Client: How does a small protein hold on to a site where greasy leucine, valine and phenylalanine sit among charged arginines and glutamates? The target is the bacterial YcgL domain-containing protein BW247_15695, and I have an 86-residue minibinder.

Target sequence: MKCFVYRSERRADTYLYLPRADDFSTVPEALMRVFGKASLALEFELTPARKLAQAEPRQVMESLREQGFYLQMPPANETLI

Starting binder: HKYSSKEKRELLKEIAIWIAKEFGLSPITVFKFLKQQLKGVPPSEIKGRIGFLLEFFFYEKYGKLPSEKELKKLKKEVYKKFFENQ

Co-folded model of the target and the binder:
Amino acid sequence: MKCFVYRSERRADTYLYLPRADDFSTVPEALMRVFGKASLALEFELTPARKLAQAEPRQVMESLREQGFYLQMPPANETLI
Amino acid sequence: HKYSSKEKRELLKEIAIWIAKEFGLSPITVFKFLKQQLKGVPPSEIKGRIGFLLEFFFYEKYGKLPSEKELKKLKKEVYKKFFENQ
């Protein structure tokens, strides 16, 4: 499936994956307000075999099918108390 | 490292009860959202994501984002209750 990755300008290391470019209609309003302004960072073909640095491909695919988006928050950072 | 899937589930359940009480929401609804957005997140990484989730539920309740001061207060309460021991 096609995957479009948007970077948050407001929040470091925070990404939003969508199945269609520039289609945020499936993302809750509150989530988009917290996420902030989105910039397209990457576009690729997502398959179960695709290696992702900070996500499991099958989990991303499931979320895109079930919710219409996948939110990737930054890895745990103990300095962010 | 150490949390099992069962321990993560119990932690999220307790956090959901706290959030639901704080924002006047259903604990079941909050728990479902936490499980969904934290799926695949190890328990050690949950603490770093709490700020995003608190802003989300604050916006759901009040129709606006929390101030930096309000968010800091909410984070301090959650960290003290669920993450501060050790």
């Amino acid at each position: 499936m096609k995957c479009f990755v948007y970077r948050s300008e407001r929040r470091a290391d925070t990404y939003l994956y969508l199945p269609r470019a520039d289609d945020f209609s499936t993302v809750p309003e509150a989530l988009m307000r917290v996420f902030g302004k989105a910039s397209l960072a990457l576009e690729f073909e997502l398959t179960p075999a695709r290696k992702l640095a900070q996500a499991e491909p099958r989990q991303v695919m499931e979320s895109l099918r079930e919710q219409g988006f996948y939110l990737q928050m930054p890895p745990a950072n103990e300095t962010l108390i | 490292h150490k949390y099992s899937s069962k321990e993560k589930r119990e932690l999220l359940k307790e956090i959901a009860i706290w959030i639901a009480k704080e924002f006047g929401l259903s604990p079941i609804t909050v728990f479902k959202f936490l499980k969904q957005q934290l799926k695949g997140v190890p328990p050690s990484e949950i603490k770093g994501r709490i700020g995003f989730l608190l802003e989300f539920f604050f916006y759901e309740k009040y129709g606006k984002l929390p101030s930096e001061k309000e968010l800091k207060k909410l984070k301090k309460e959650v960290y003290k209750k669920f993450f501060e021991n050790q």

Consultant: It has to cover the nonpolar surface while leaving the charges with partners or water. Here the binder's third helix lies across the site, with its second helix alongside. All the structures and binding effects we discuss are computed, not measured.

Client: With that design as the baseline, what do G51F and E60P do to the binder?

Consultant: The variant is predicted to bind far more weakly, with no reliable pose. In the third helix, G51 grazes target R11 and E60 rests on target A30. Phenylalanine may crowd the interface and proline may break the helix, but this step cannot separate them.

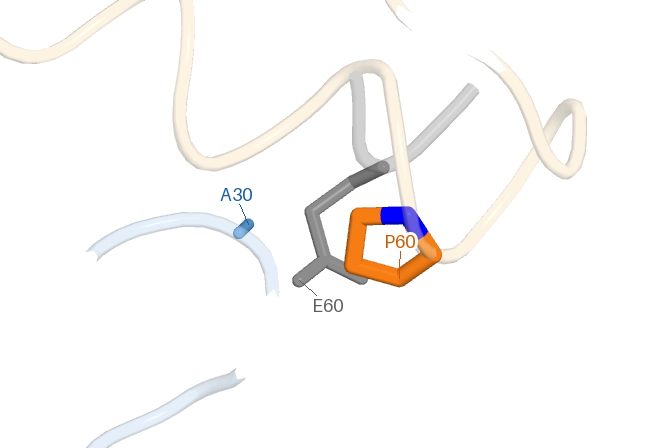
Binder change E60P near target A30, with the old side chain gray, the new one orange and target residues blue. The close-ups each come from a single predicted structure, whose polar contacts are dashed; the description keeps to bonds found in a majority of the models.

Client: What about Q36E with L38Y?

Consultant: Predicted binding is much weaker, and the pose is uncertain. In the second helix, Q36 lies against target Q67 and L38 skims target M73. Either the new charge or the larger ring could be responsible.

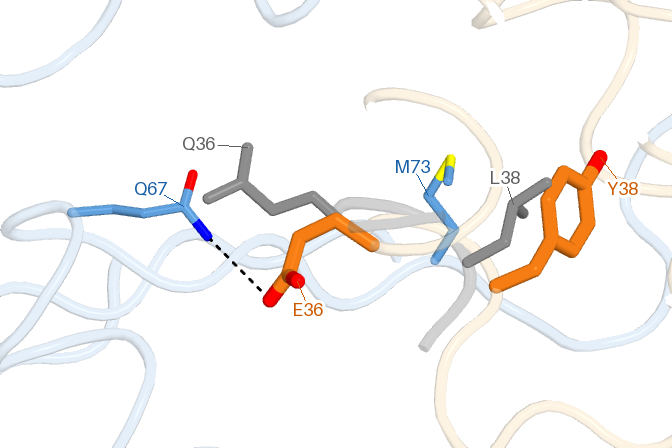
Q36E and L38Y with target Q67 and M73.

Client: And E55Y?

Consultant: It is predicted to bind far more weakly, without a dependable pose. Binder E55 forms salt bridges with target R10 and R11 and touches V34. Tyrosine has no negative charge to offer those arginines, which probably explains the loss.

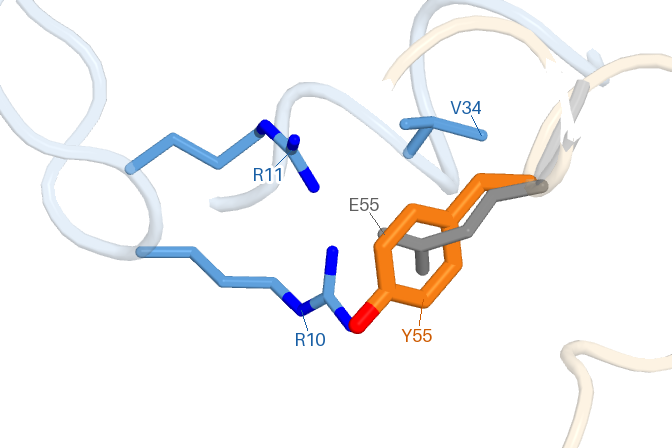
E55Y laid onto the earlier design's pose, with target R10, R11 and V34.

Client: How do F52L and Y59R fare?

Consultant: Much weaker binding is predicted, with no trustworthy placement. Binder F52 nestles among target R11, L31, V34, L71 and M73, while binder Y59 hydrogen-bonds to target E29 and lies over A30 and R33. Leucine may underfill the hollow, or arginine may repel R33.

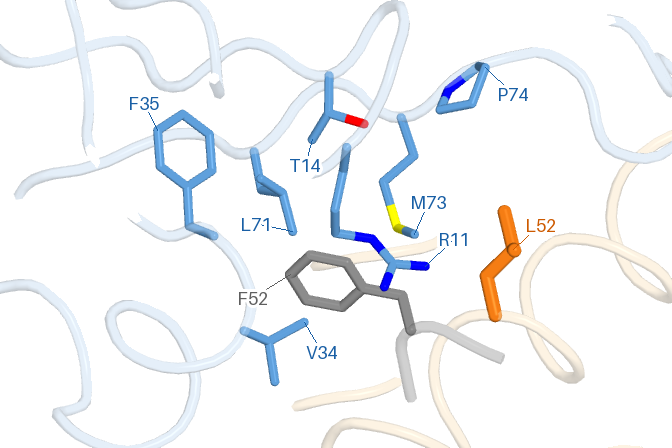
F52L among target R11, T14, V34, F35, L71, M73 and P74.

Client: What does L38F do?

Consultant: This too is predicted to bind far more weakly, and its pose is unresolved. Binder L38 only brushes target M73, so lost contact explains little. Tyrosine here also accompanied a large drop, suggesting that a ring fits poorly.

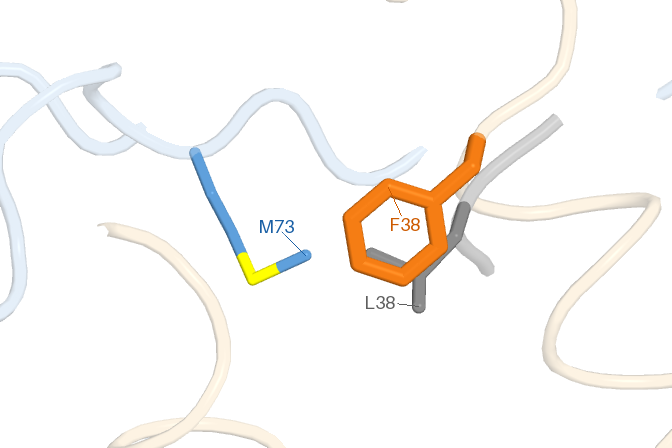
L38F beside target M73.

Client: And K47R?

Consultant: It is predicted to bind more tightly and becomes the baseline. In the third helix, lysine has no lasting target contact, whereas arginine just reaches target E78. A longer reach toward that acid may help, though the contact is faint.

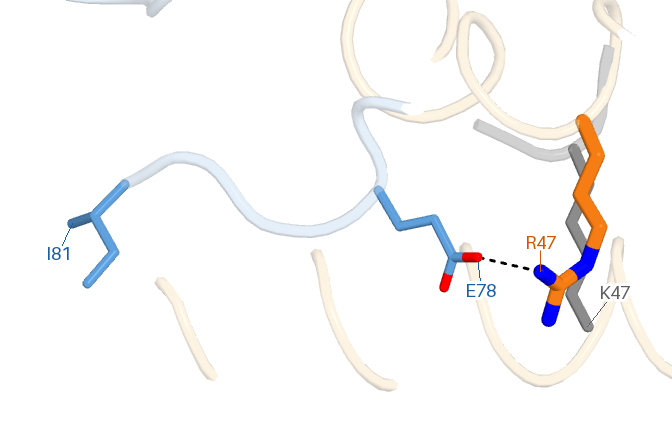
K47R with target E78 and I81.

Client: What happens with G51A?

Consultant: The variant is predicted to bind much more weakly, with no settled pose, so the baseline stays. Glycine's glancing contact with target R11 does not explain such a large response to one methyl group.

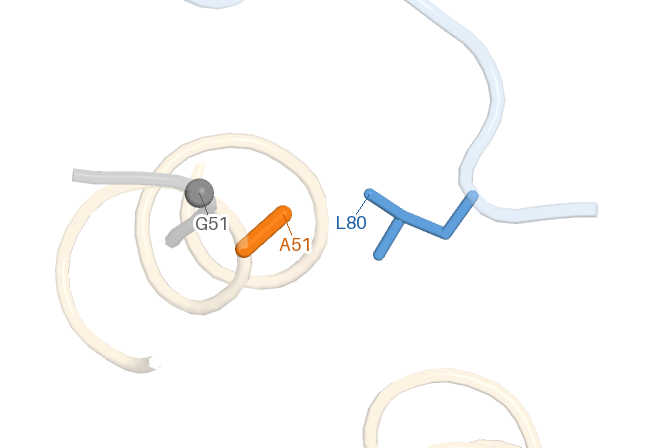
G51A near target L80.

Client: What about S44K?

Consultant: Predicted binding is essentially unchanged. Neither side chain at this third-helix position keeps in touch with the target, so the added charge presumably faces water. The baseline keeps serine.

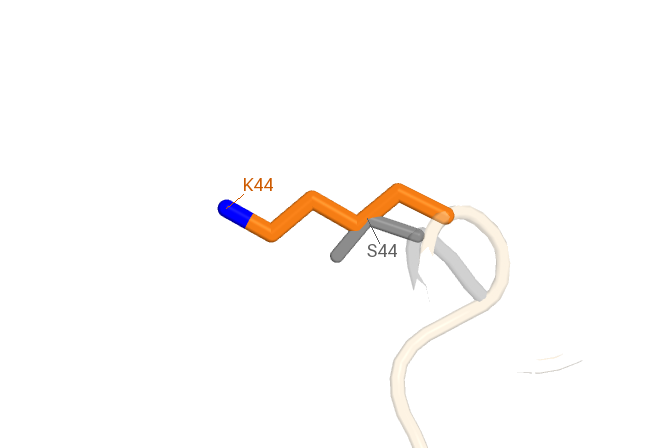
S44K, with no target residue close enough to draw.

Client: And I50M?

Consultant: Tighter binding is predicted, and M50 joins R47 in the baseline. Neither isoleucine nor methionine steadily contacts the target, and binder F52 even loses a contact with target F35. The contacts leave the gain unexplained, although unbranched methionine generally suits a helix better.

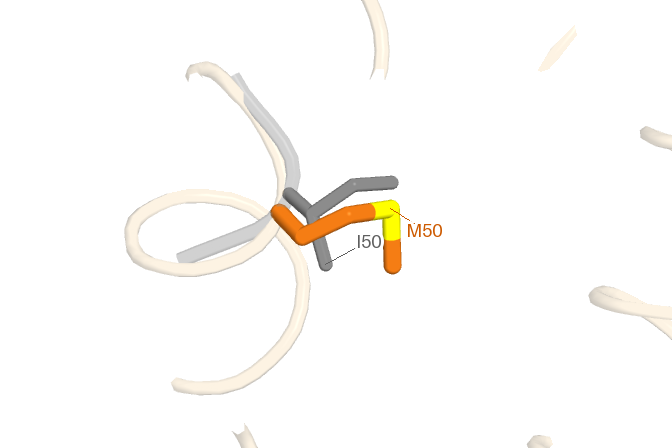
I50M, with no target residue within drawing range.

Client: What does F56A do?

Consultant: It is predicted to bind more weakly. The binder's ring covers target A30 and L31, while alanine merely grazes them and V34. Binder F33 picks up target L31 and binder F52 regains target F35, but that apparently cannot replace the lost nonpolar cover.

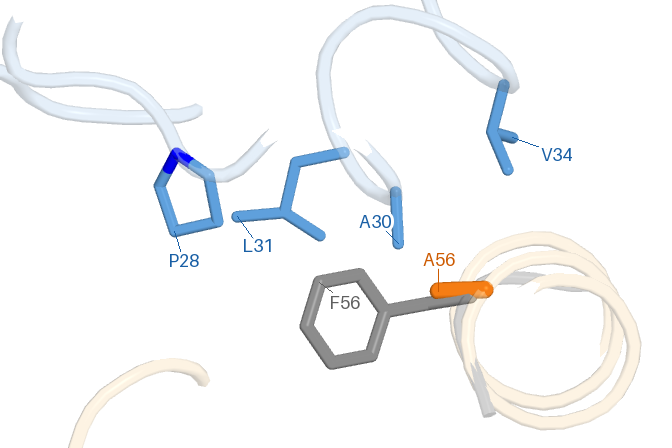
F56A with target P28, A30, L31 and V34.

Client: How about E45A with F56Y?

Consultant: Together they are predicted to bind more weakly. Binder E45 leans on target P75, a contact that alanine loses. Tyrosine still covers target A30 and L31, and binder K39 recovers a backbone hydrogen bond to target Q59. The contacts point toward E45A, but this step does not isolate it.

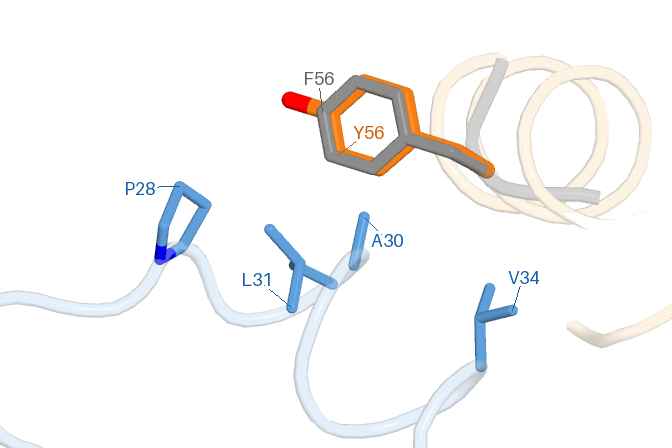
F56Y with target P28, A30, L31 and V34.

Client: And E60D with L65M?

Consultant: The pair is predicted to bind far more weakly, with no credible pose. Binder E60 meets target A30, and L65, in the following loop, rests on target R33 and V34. Both swaps are conservative, yet a shorter acid or a more flexible side chain might loosen this edge.

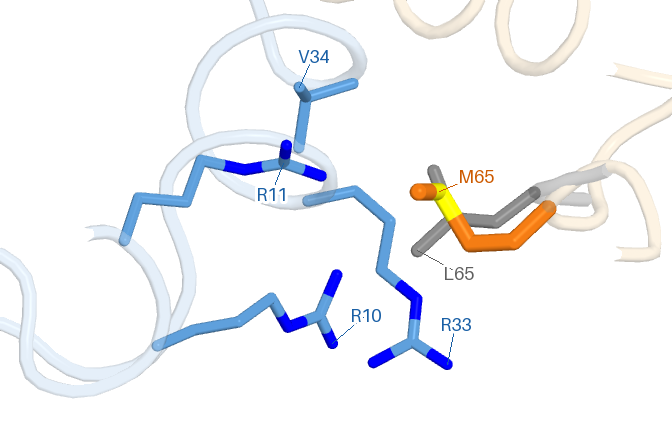
L65M with target R10, R11, R33 and V34.

Client: What does G51A do now that the baseline has M50?

Consultant: It is predicted to bind about as tightly as the baseline, which keeps glycine. Alanine grazes target R11 just as glycine does, so a methyl group can fit. The earlier drop may depend on the neighboring residue or reflect uncertainty in the prediction.

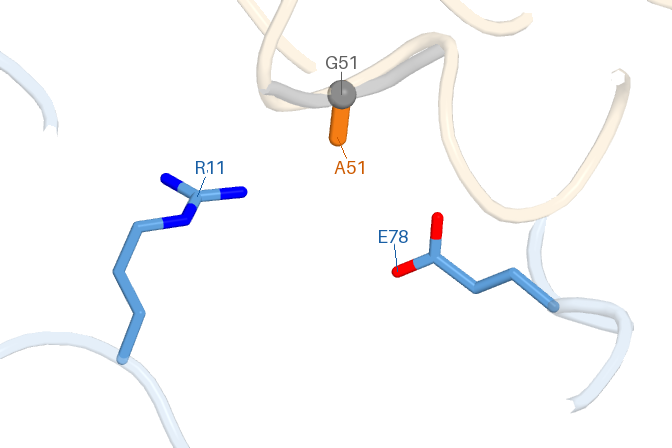
G51A with target R11 and E78.

Client: What about Q36R with F56L?

Consultant: Much weaker binding is predicted. Arginine keeps the contact with target Q67, leucine still meets target A30 and L31, and binder K39 regains its bond to target Q59. However, binder Y59 stops packing against target E29, and binder L65 comes away from target R33. The smaller leucine might let that end shift, but R36 could also contribute.

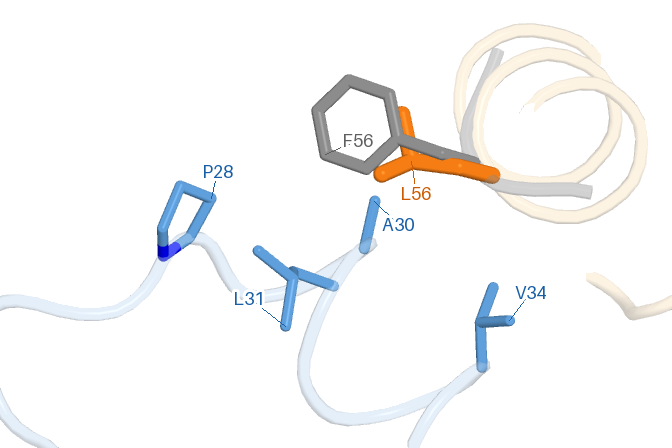
F56L with target P28, A30, L31 and V34.

Client: And K61R with Y79K?

Consultant: They are predicted to bind more tightly, and both enter the baseline. Binder position 61, in the third helix, has no persistent target contact either way, and position 79, in the fourth, loses a light touch on target N77. Elsewhere, binder K39 bonds to target Q59 through the backbone and binder F52 meets target F35. The benefit looks indirect, and neither change can take sole credit.

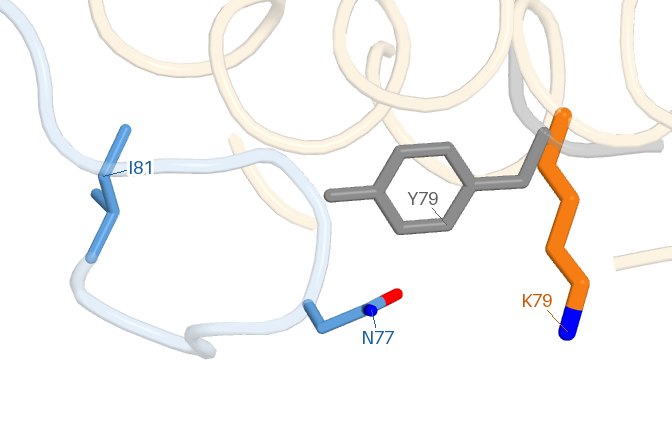
Y79K near target N77 and I81.

Client: What does F56Y do alone?

Consultant: Predicted binding stays about level, and the baseline keeps phenylalanine. Tyrosine holds target A30 and L31 but gives up P28, so either ring seems adequate. That adds to the suspicion of E45A in the earlier pair, although the baseline has since changed.

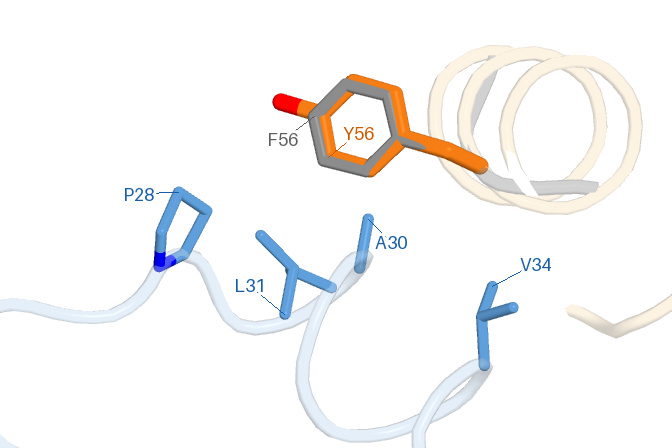
F56Y beside target P28, A30, L31 and V34.

Client: And G51A together with F56Y?

Consultant: This variant is predicted to bind about the same, so neither is kept. Position 51 still skims target R11 and trades target I81 for E78, while tyrosine again loses target P28. Binder R47 and K79 gain contact with target L80, and binder K76 with target I81, but touching the target's tail brings no evident net benefit.

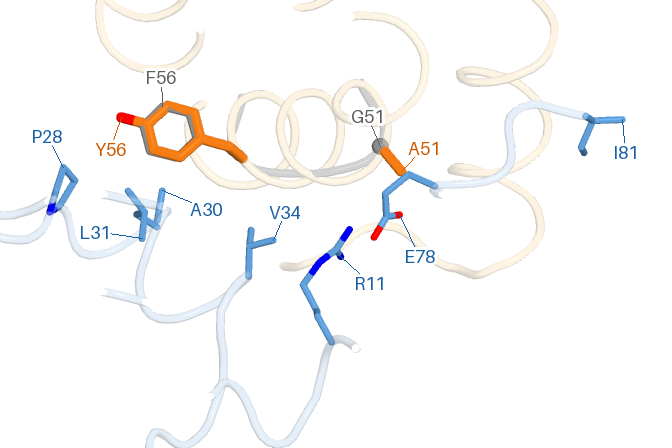
F56Y and G51A with target R11, P28, A30, L31, V34, E78 and I81.

Client: How do R49V and G51A fare?

Consultant: They are predicted to bind far more weakly. Binder R49 lies along target M73 and hydrogen-bonds to its backbone, whereas valine keeps only the packing. Alanine still grazes target R11 but not I81. Binder F52 loses target F35, though binder K39 gains a salt bridge with target E66. Since G51A is tolerated in the recent steps, R49V is the likelier cause.

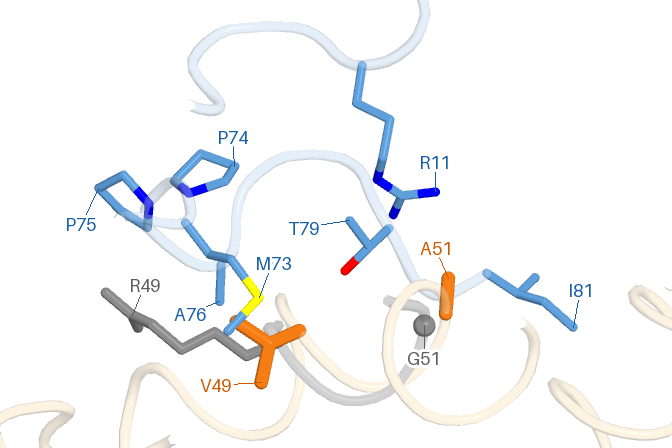
R49V and G51A with target R11, M73, P74, P75, A76, T79 and I81.

Client: Which design comes out best overall?

Consultant: The one carrying K47R, I50M, K61R and Y79K. It is predicted to bind far more tightly than the starting design, with a confidently modelled interface.

Its sequence: HKYSSKEKRELLKEIAIWIAKEFGLSPITVFKFLKQQLKGVPPSEIRGRMGFLLEFFFYERYGKLPSEKELKKLKKEVKKKFFENQ

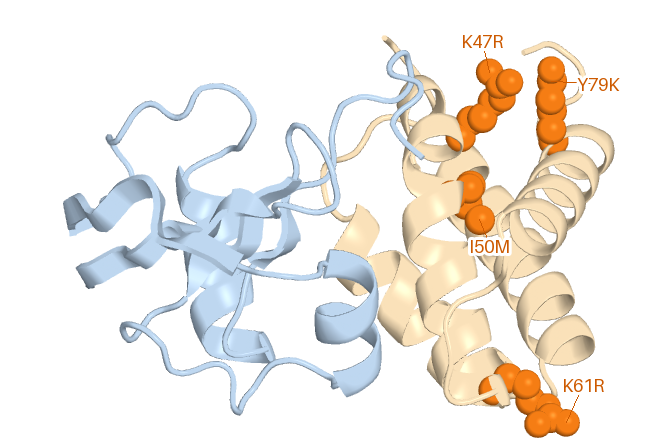
The whole final complex, with the target pale blue, the binder pale orange and side chains that differ from the start as orange spheres.

Client: So what does this target want from a binder?

Consultant: The predictions favor a nonpolar center with matched polar edges. The clearest needs are an acid at binder position 55 for target R10 and R11, and an aromatic ring at binder 56 over target A30 and L31. Binder 49 appears to need a long hydrogen-bond donor for the backbone of target M73.

Binder F52 fills the hollow around target L31, V34, F35, L71 and M73, and binder Y59 offers target E29 a hydroxyl, although these two are changed only together. Around them, binder Q36 and Q37 meet target Q67, binder K39 pairs with target E62, and binder E45, E60 and L65 line the rim.

The predictions argue against a ring at binder 38, losing the charge at 55 or trimming 56 to alanine. Bulk at 51 and proline at 60 are suspect, on shared evidence. The predicted gains all come from positions with little direct target contact, so the favored approach is to preserve the central side chains and vary those around them.